The target is the Obg domain of GTPase Obg from Lactobacillus helveticus.

Target sequence: PTFVDQTKIEVQAGKGGDGMVAFRHEKYVPNGGPAGGDGGRGGSIIFVADSGLRTLMDFRYRRKFKADSGENGRIKSQYGRAAKDLYLKVPVGTTVYDFNTGELIGDLVEKGQELVVAKGGRGGRGNIHFATSVNTAPEIAENGEPGEDRVLRLELKLL

Starting binder, a minibinder: MIVDVETEVLLKSKKRSYDAYQYAFTLEDGTVLVIAVAYGKDSDEPDMALMAKNGEEAPDVDLPPEEFLESLPEDVREYLEREIREWYESR

Folding the sequences together gives this model.
Amino acid sequence: PTFVDQTKIEVQAGKGGDGMVAFRHEKYVPNGGPAGGDGGRGGSIIFVADSGLRTLMDFRYRRKFKADSGENGRIKSQYGRAAKDLYLKVPVGTTVYDFNTGELIGDLVEKGQELVVAKGGRGGRGNIHFATSVNTAPEIAENGEPGEDRVLRLELKLL
Amino acid sequence: MIVDVETEVLLKSKKRSYDAYQYAFTLEDGTVLVIAVAYGKDSDEPDMALMAKNGEEAPDVDLPPEEFLESLPEDVREYLEREIREWYESR
């Protein structure tokens, strides 16, 4: 019978940063316009197929992985920095399932192939996006969105 | 040398990862500095910028928090350092 190496891990992508509420102070304008920037995207978790790895052994000892959150939007319309994605090497031939639903997420069959297993959250829009002709200096901004949080089952078929 | 400080809450919400304030400092020599501070709840340092000086919009200068504070008159820097410390100690 075919031998199958299996393991279960938790992956948590980063939250998007919140949008900022800020206001300009302009000469001759008593109520300045909006100046709050957007939050940055949270980091995704990405598998990369590696031809040098032969087993899932590393995942038997480290089973939780968390990507960084994006930075909040900044004052003076500056955006928050997007978080770096977290890249994890897996053997070529690894199949990835959602542990809870059994759904196939993807199959890494070629060296260098990438698979996003948890998507980082979208950054929230700052108040610069919400001005209207009636409300020229809104106190509204979007929260960043949560990143995906998954339990994965990894299978590696040895043959 | 600070004669007056006016503080405005721009955003204070349990739903956000920051609180945002604006401080207007009036100094003895008549200088007015308007400084915005965003206190990140998940960070150790606020985002800060000089928004206006003597009623005119300040140029956009992106300085690290420590350098920004060092660029301010000593009394203003000390006031803000105290505000920052107190906010982070009470979060």

Every structure and every outcome here is computed, not measured: a structure prediction model scores the interface of each variant, and that score stands in for binding.

When we compare it with the starting design, our first incumbent, does the Ala38Pro variant improve predicted binding? The substitution sits in the binder's third strand.

Result: No, predicted binding declines. The incumbent's Ala38 packs on the target's Met20, while the model settles on no reliable placement for Pro38. Proline is rigid and probably sits poorly in a strand. The starting design remains the incumbent.

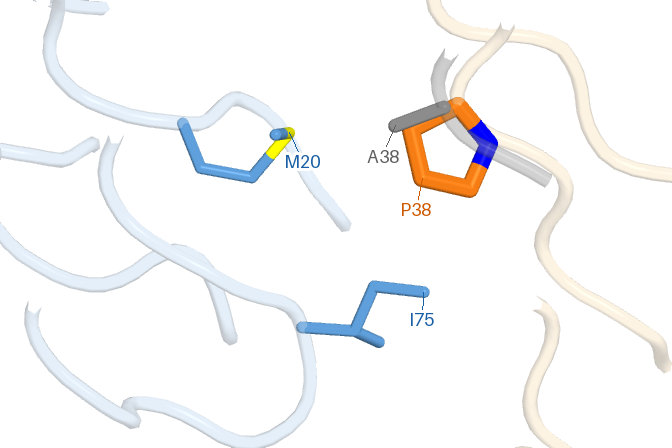
Ala38Pro near the target's Met20 and Ile75, with the old side chain gray, the new one orange and target residues blue. Each close-up shows one of several predicted models, with close polar atoms joined by dashes; the description keeps to bonds found in a majority of the models.

Suppose Lys15Thr is introduced into a loop of the binder. What happens to its predicted binding?

Result: Probably little change at all. Lys15 makes only marginal contact with the target's Asn143, and Thr15 makes no lasting contact. The binder's Tyr18 picks up packing on the target's Gly19. With so little at stake in the original side chain, a near-tie is unsurprising. The incumbent stays.

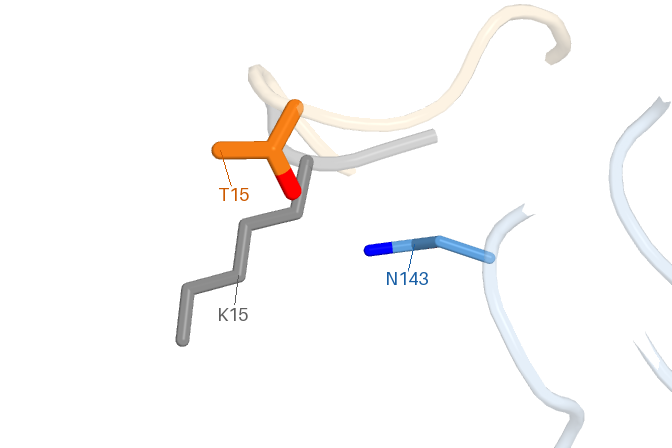
Lys15Thr beside the target's Asn143.

Could Arg16Leu and Ser17Val together, next door in the same loop, cost the binder some of its predicted grip?

Result: Yes, the predicted grip loosens greatly. In the incumbent, Arg16 hydrogen-bonds to the backbone of the target's Ala141 and to Asn143, and packs on Ala141. Ser17 hydrogen-bonds to Asp18 and Asn72, with a backbone hydrogen bond to Asp18 as well. The variant's pose is too uncertain to read. Two nonpolar side chains cannot replace the polar side-chain bonds, which may contribute, but the pair is not separated. The incumbent stays.

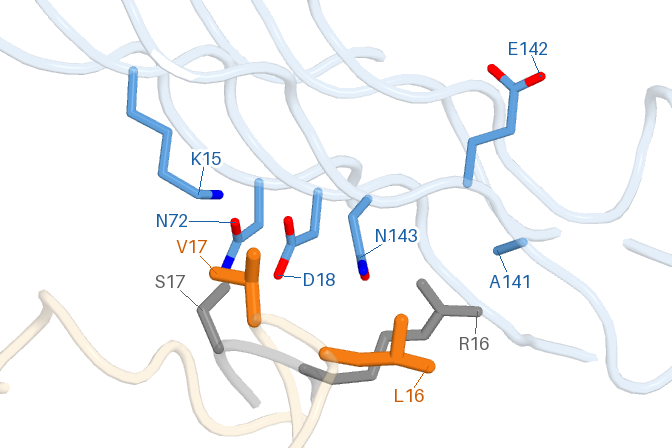
Arg16Leu and Ser17Val, laid onto the earlier design's pose, near the target's Asp18, Asn72, Ala141 and Asn143.

Label the variant carrying Arg16His, Ser17Glu and Asp62Glu as gain, loss or neutral in predicted binding. All three positions lie in binder loops.

Result: Loss, and a plain one. The incumbent's Arg16 and Ser17 contacts are those just described, and its Asp62 forms a salt bridge with the target's Arg74. None of the three replacements has a dependable predicted position. Glu17 would bring negative charge towards the target's Asp18, a likely handicap, though the share of each substitution is unknown. The incumbent stays.

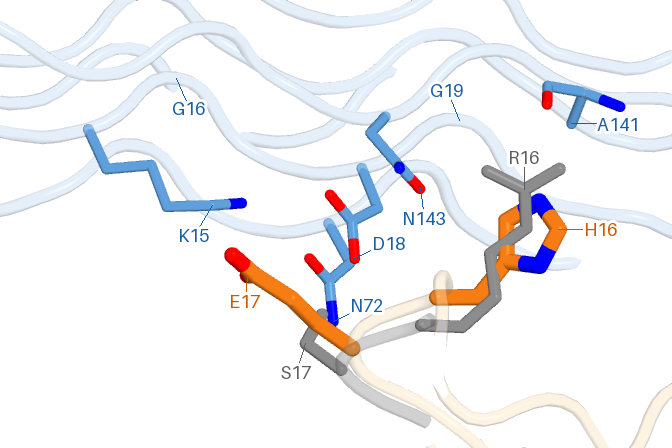
Arg16His and Ser17Glu, laid onto the earlier design's pose, near the target's Asp18, Asn72, Ala141 and Asn143.

True or false: with Leu10Val in strand 1, Val34Ser in strand 3 and Glu56Phe in a loop, the binder is predicted to bind less tightly than the incumbent.

Result: False; predicted binding is roughly equal. Val10 still packs on the target's Phe23, as Leu10 does. Ser34 keeps only a trace of Val34's packing on His25, and Phe56 loses Glu56's salt bridge with Lys27. The binder's Ala49 also stops packing on Ile75. Why these losses cost so little is not clear from the contacts. The incumbent stays.

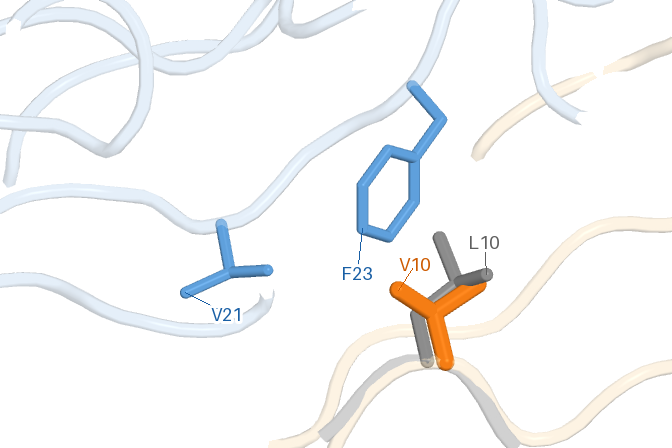
Leu10Val near the target's Val21 and Phe23.

Does Tyr18Ile, a single substitution in the binder's second strand, improve predicted binding over the incumbent?

Result: No, predicted binding declines. Tyr18 packs on the target's Asp18 and Met20 and hydrogen-bonds to the backbone of Gly19 and Val21. The model gives Ile18 no trustworthy pose. Isoleucine has no polar side-chain group, so it cannot make those hydrogen bonds, a likely reason for the loss. The incumbent stays.

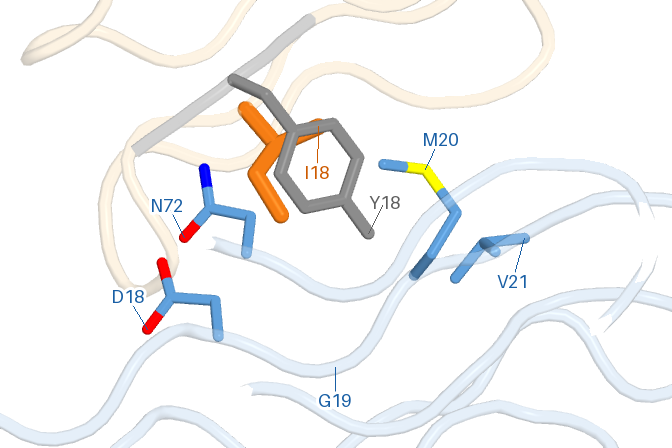
Tyr18Ile, laid onto the earlier design's pose, near the target's Asp18, Gly19, Met20 and Val21.

Suppose Arg16Phe is introduced on its own. What happens to predicted binding?

Result: It likely improves. Arg16's hydrogen bonds to the target disappear, but Phe16 packs on Asp18, Ala141, Glu142 and Asn143. The binder's Lys15 gains a backbone hydrogen bond to Asn143, and Tyr18 now packs on Gly19 and Asn72. The large aromatic ring probably repays the lost polar contacts with broader packing. This variant becomes the incumbent.

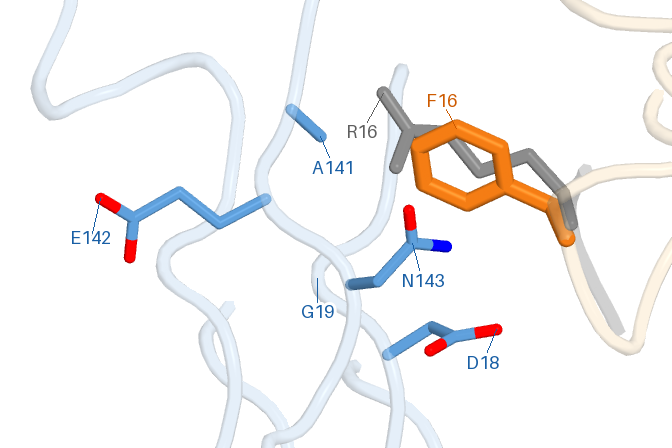
Arg16Phe near the target's Asp18, Ala141, Glu142 and Asn143.

Could Ala36Gln and Gly40Gln, both in the binder's third strand, cost it some predicted grip?

Result: No, the predicted grip tightens. Ala36 packs only on the target's Ile75; Gln36 packs on Ala22 and Ile75 and hydrogen-bonds to the backbone of Phe23. Gly40 has no steady contact, while Gln40 hydrogen-bonds to Asn72. Longer, polar side chains plausibly reach more of the target here, though the two are not tested apart. One blemish is the binder's Glu8, now close to the like-charged Glu139. Both substitutions are carried forward.

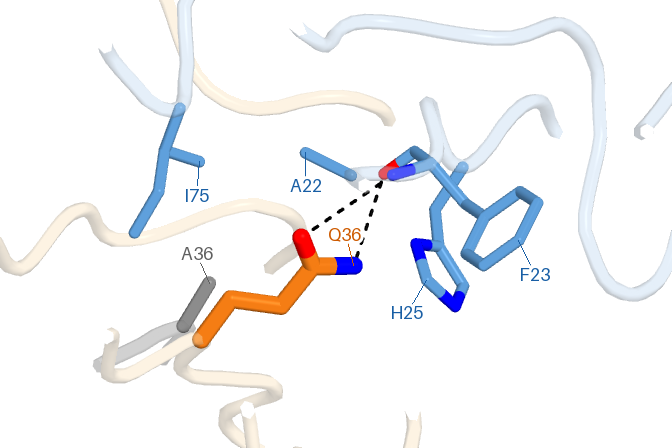
Ala36Gln near the target's Ala22, Phe23, His25 and Ile75.

Label the Gln22His and Asp62Trp variant, with one substitution in strand 2 and one in a loop, as gain, loss or neutral.

Result: Loss, and a large one by prediction. Gln22 hydrogen-bonds to the target's His25, whereas His22 only grazes Phe23. Asp62 has a salt bridge with Arg74 and packs on Gln78; Trp62 packs on both but has no charge to offer. The binder's Asp47 also loses its salt bridge with Arg74, while Gln36 gains a hydrogen bond to the backbone of Val21. These contacts do not fully explain so steep a fall. The incumbent stays.

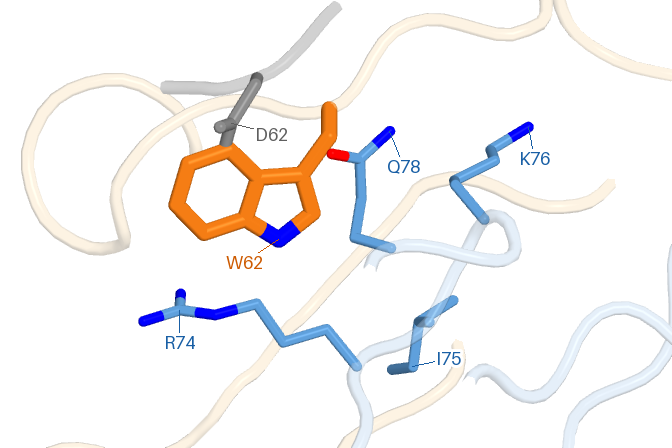
Asp62Trp near the target's Arg74, Ile75, Lys76 and Gln78.

True or false: the variant with Phe16His in the loop and Val37Trp in strand 3 is predicted to bind less tightly than the incumbent.

Result: True, it binds far less tightly by prediction. Phe16 has its packing on Asp18, Ala141, Glu142 and Asn143; Val37 merely brushes Ile75. Neither replacement has a pose worth interpreting. Histidine is smaller and more polar than phenylalanine, and tryptophan much bulkier than valine, so either could contribute. The incumbent stays.

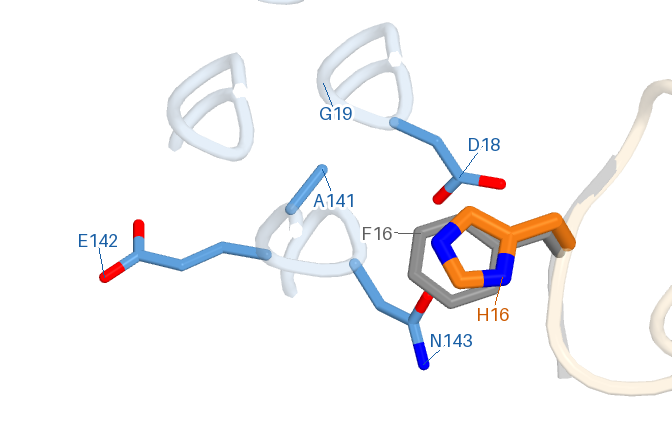
Phe16His near the target's Asp18, Ala141, Glu142 and Asn143.

Against the incumbent, does the pair Glu6Arg in strand 1 and Gln22Met in strand 2 improve predicted binding?

Result: Yes, predicted binding improves. Glu6 has no steady contact, but Arg6 forms a salt bridge with the target's Glu26. Met22 gives up Gln22's hydrogen bond to His25 and packs on His25 and Glu26. Elsewhere in the binder, Glu8 gains a salt bridge with Lys27, and Ala24 and Val34 pack on Glu26. Placing positive charge beside Glu26 probably helps, though Met22 may share the credit. Both are carried forward.

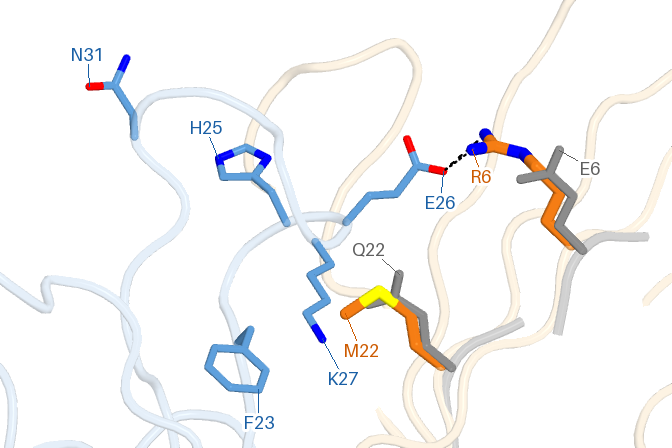
Glu6Arg and Gln22Met near the target's Phe23, His25, Glu26 and Lys27.

Suppose Phe16Arg is introduced together with Ala52Ser in strand 4. What happens to predicted binding?

Result: It probably weakens. Arg16 hydrogen-bonds to the backbone of the target's Ala141 and to Asn143, but of Phe16's packing only that on Asn143 remains. Lys15 loses its backbone hydrogen bond to Asn143, and Ser52 has a weaker hold on His25 than Ala52. The lost aromatic packing likely matters, with Ala52Ser a possible accomplice. The incumbent stays.

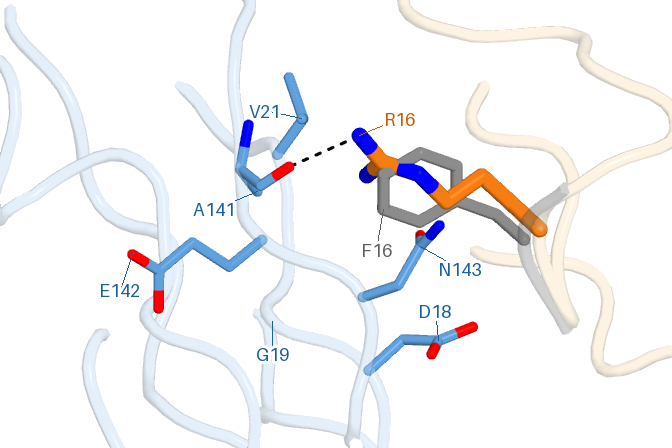
Phe16Arg near the target's Asp18, Ala141, Glu142 and Asn143.

Could Met51Val in strand 4, with Pro59Ser and Asp62Gln in loops, cost the binder predicted grip?

Result: No, the predicted grip tightens. Met51 packs on the target's Arg24, Ile75 and Lys76; Val51 keeps only Arg24. Ser59 retains Pro59's backbone hydrogen bond to Lys76. Gln62 exchanges Asp62's salt bridge with Arg74 and packing on Gln78 for a hydrogen bond to Gln78. Met22 adds packing on Phe23, yet Ala24, Ala49 and Ala58 each lose a contact. The contacts do not explain the gain. All three substitutions are carried forward.

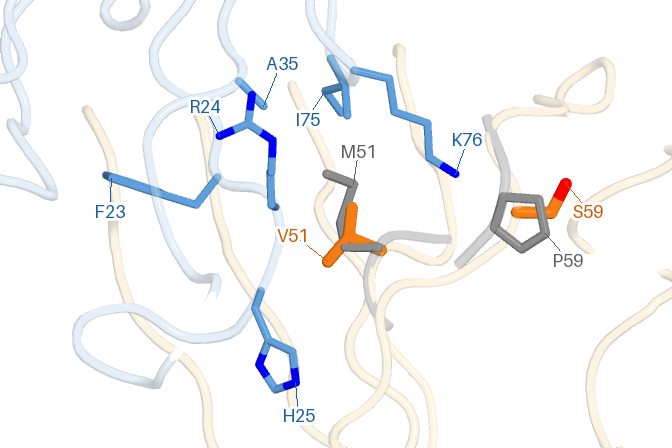
Met51Val and Pro59Ser near the target's Arg24, Ile75 and Lys76.

Label the variant with Ala49Pro in strand 4 and Asp60Glu in a loop as gain, loss or neutral.

Result: Loss, predicted to be large. Ala49 packs on the target's Lys76, and Asp60 only skims that residue. The model is unsure where either replacement sits. Asp60Glu preserves the negative charge, so the rigid proline in a strand is the likelier culprit, though the pair is not separated. The incumbent stays.

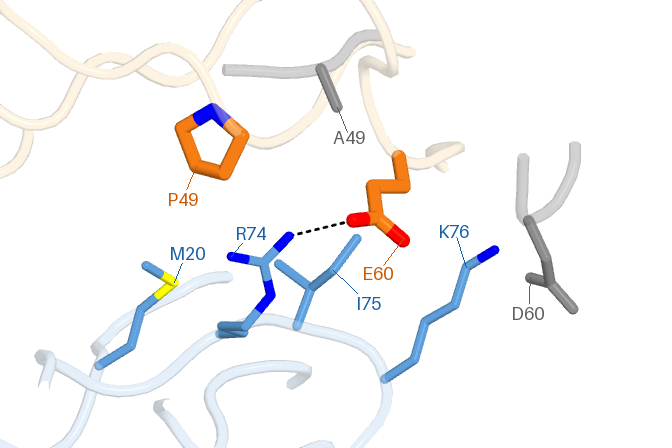
Ala49Pro and Asp60Glu near the target's Met20, Arg74, Ile75 and Lys76.

True or false: the variant with Phe16Arg, Asp47Glu in strand 4 and Glu57Pro in a loop is predicted to bind less tightly than the incumbent.

Result: True, and by a wide margin. Arg16 hydrogen-bonds to the backbone of the target's Gly19 and Ala141 and to Asn143, but loses Phe16's packing on Asp18 and Glu142. Glu47 keeps Asp47's contacts and adds a salt bridge with Arg74. Pro57 drops Glu57's packing on Arg24. Lys15 again loses its backbone bond to Asn143. Extra polar contacts evidently do not rescue the prediction; reduced aromatic packing may be one reason among several. The incumbent stays.

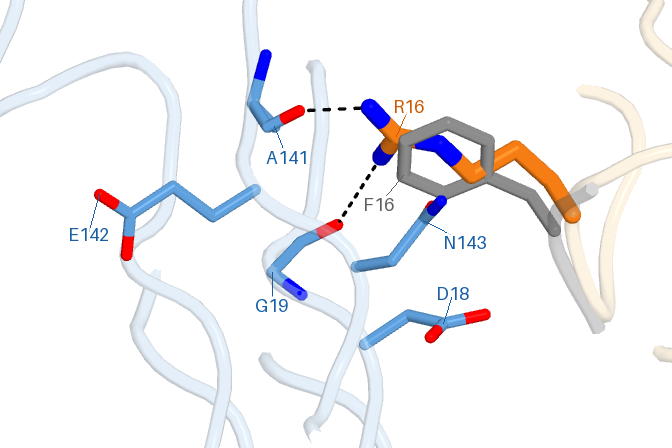
Phe16Arg near the target's Asp18, Gly19, Ala141 and Asn143.

Does Gly55Tyr, a lone substitution in a binder loop, improve predicted binding over the incumbent?

Result: No, predicted binding declines sharply. Gly55 hardly meets the target's His25, and Tyr55 finds no steady partner. The damage appears elsewhere: Arg6 loses its salt bridge with Glu26, Glu8 its own with Lys27, and Tyr18 its packing on Gly19. Ala49's new packing on Ile75 does not compensate. Tyrosine's bulk, where glycine had none, probably disturbs the fit. The incumbent stays.

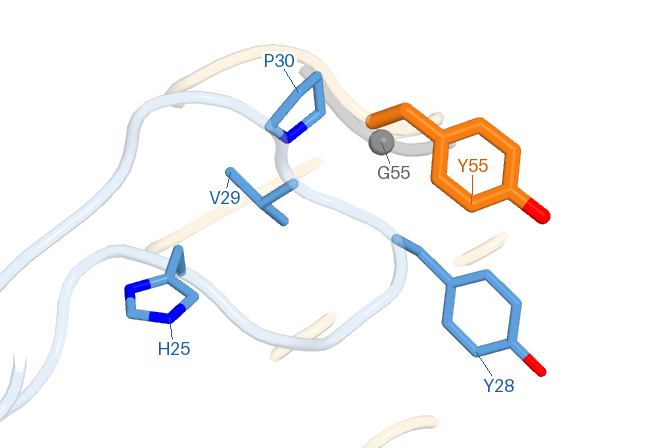
Gly55Tyr near the target's His25, Tyr28, Val29 and Pro30.

Suppose Asp47Tyr in strand 4 is combined with Gly55Ser and Glu56His in the loop. What happens to predicted binding?

Result: It would probably weaken, and greatly. Asp47 packs on the target's Arg74 and Ile75 and hydrogen-bonds to the backbone of Ile75. In the variant the binder adopts a different pose, where Tyr47 packs on the target's Met57 and Tyr61. Ser55 and His56 have no steady contacts. Losing Asp47's negative charge near Arg74 may contribute, but three substitutions arrive together. The incumbent stays.

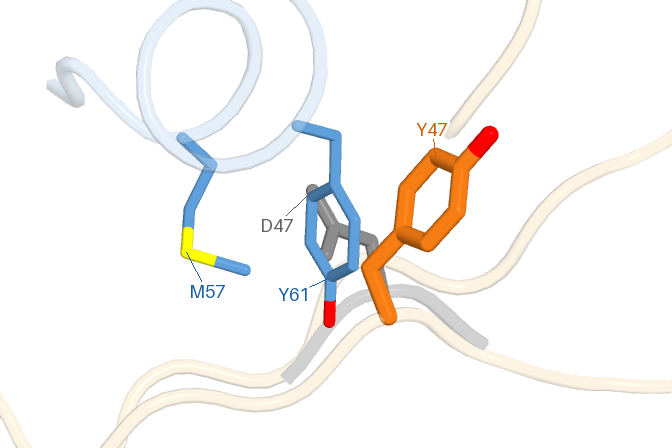
Asp47Tyr near the target's Met57 and Tyr61, with the old binder laid onto the new pose.

The overall best is therefore the variant that introduced Met51Val, Pro59Ser and Asp62Gln, on top of the earlier gains. Its predicted binding is far better than the starting design's.

Final binder: MIVDVRTEVLLKSKKFSYDAYMYAFTLEDGTVLVIQVAYQKDSDEPDMALVAKNGEEASDVQLPPEEFLESLPEDVREYLEREIREWYESR

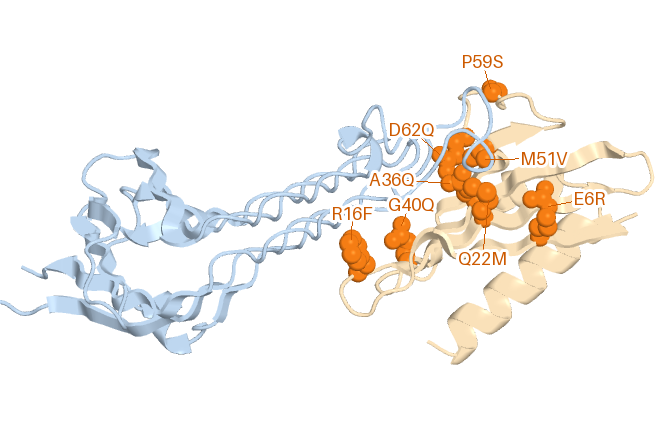
The whole final complex, target pale blue and binder pale orange, with side chains that differ from the start as orange spheres.

What, then, does this target want from a binder, as far as the predictions go? At position 16 they favor a large aromatic, nonpolar side chain against Asp18, Ala141, Glu142 and Asn143. Phenylalanine gains on its own; arginine, histidine and leucine fare worse, though each of those losses comes in company. Beside it, keep Ser17, whose replacements also fail only in groups, and Tyr18, whose loss to isoleucine stands alone.

Along the strands, the predictions favor glutamine at 36 and 40, and arginine at 6 facing Glu26 with methionine at 22, though each pair is tested only together. Asp47 is best left beside Arg74 and Ile75, since both variants that change it fall far, again in mixed company. Positions 10, 15, 34 and 56 look more forgiving in the starting design.

What should be avoided? Proline in the strands, shown alone at 38 and in a pair at 49, and bulk at Gly55, where tyrosine alone is costly. Above all, do not judge a variant by its hydrogen bonds alone: arginine at 16 makes several, and the predictions still favor phenylalanine.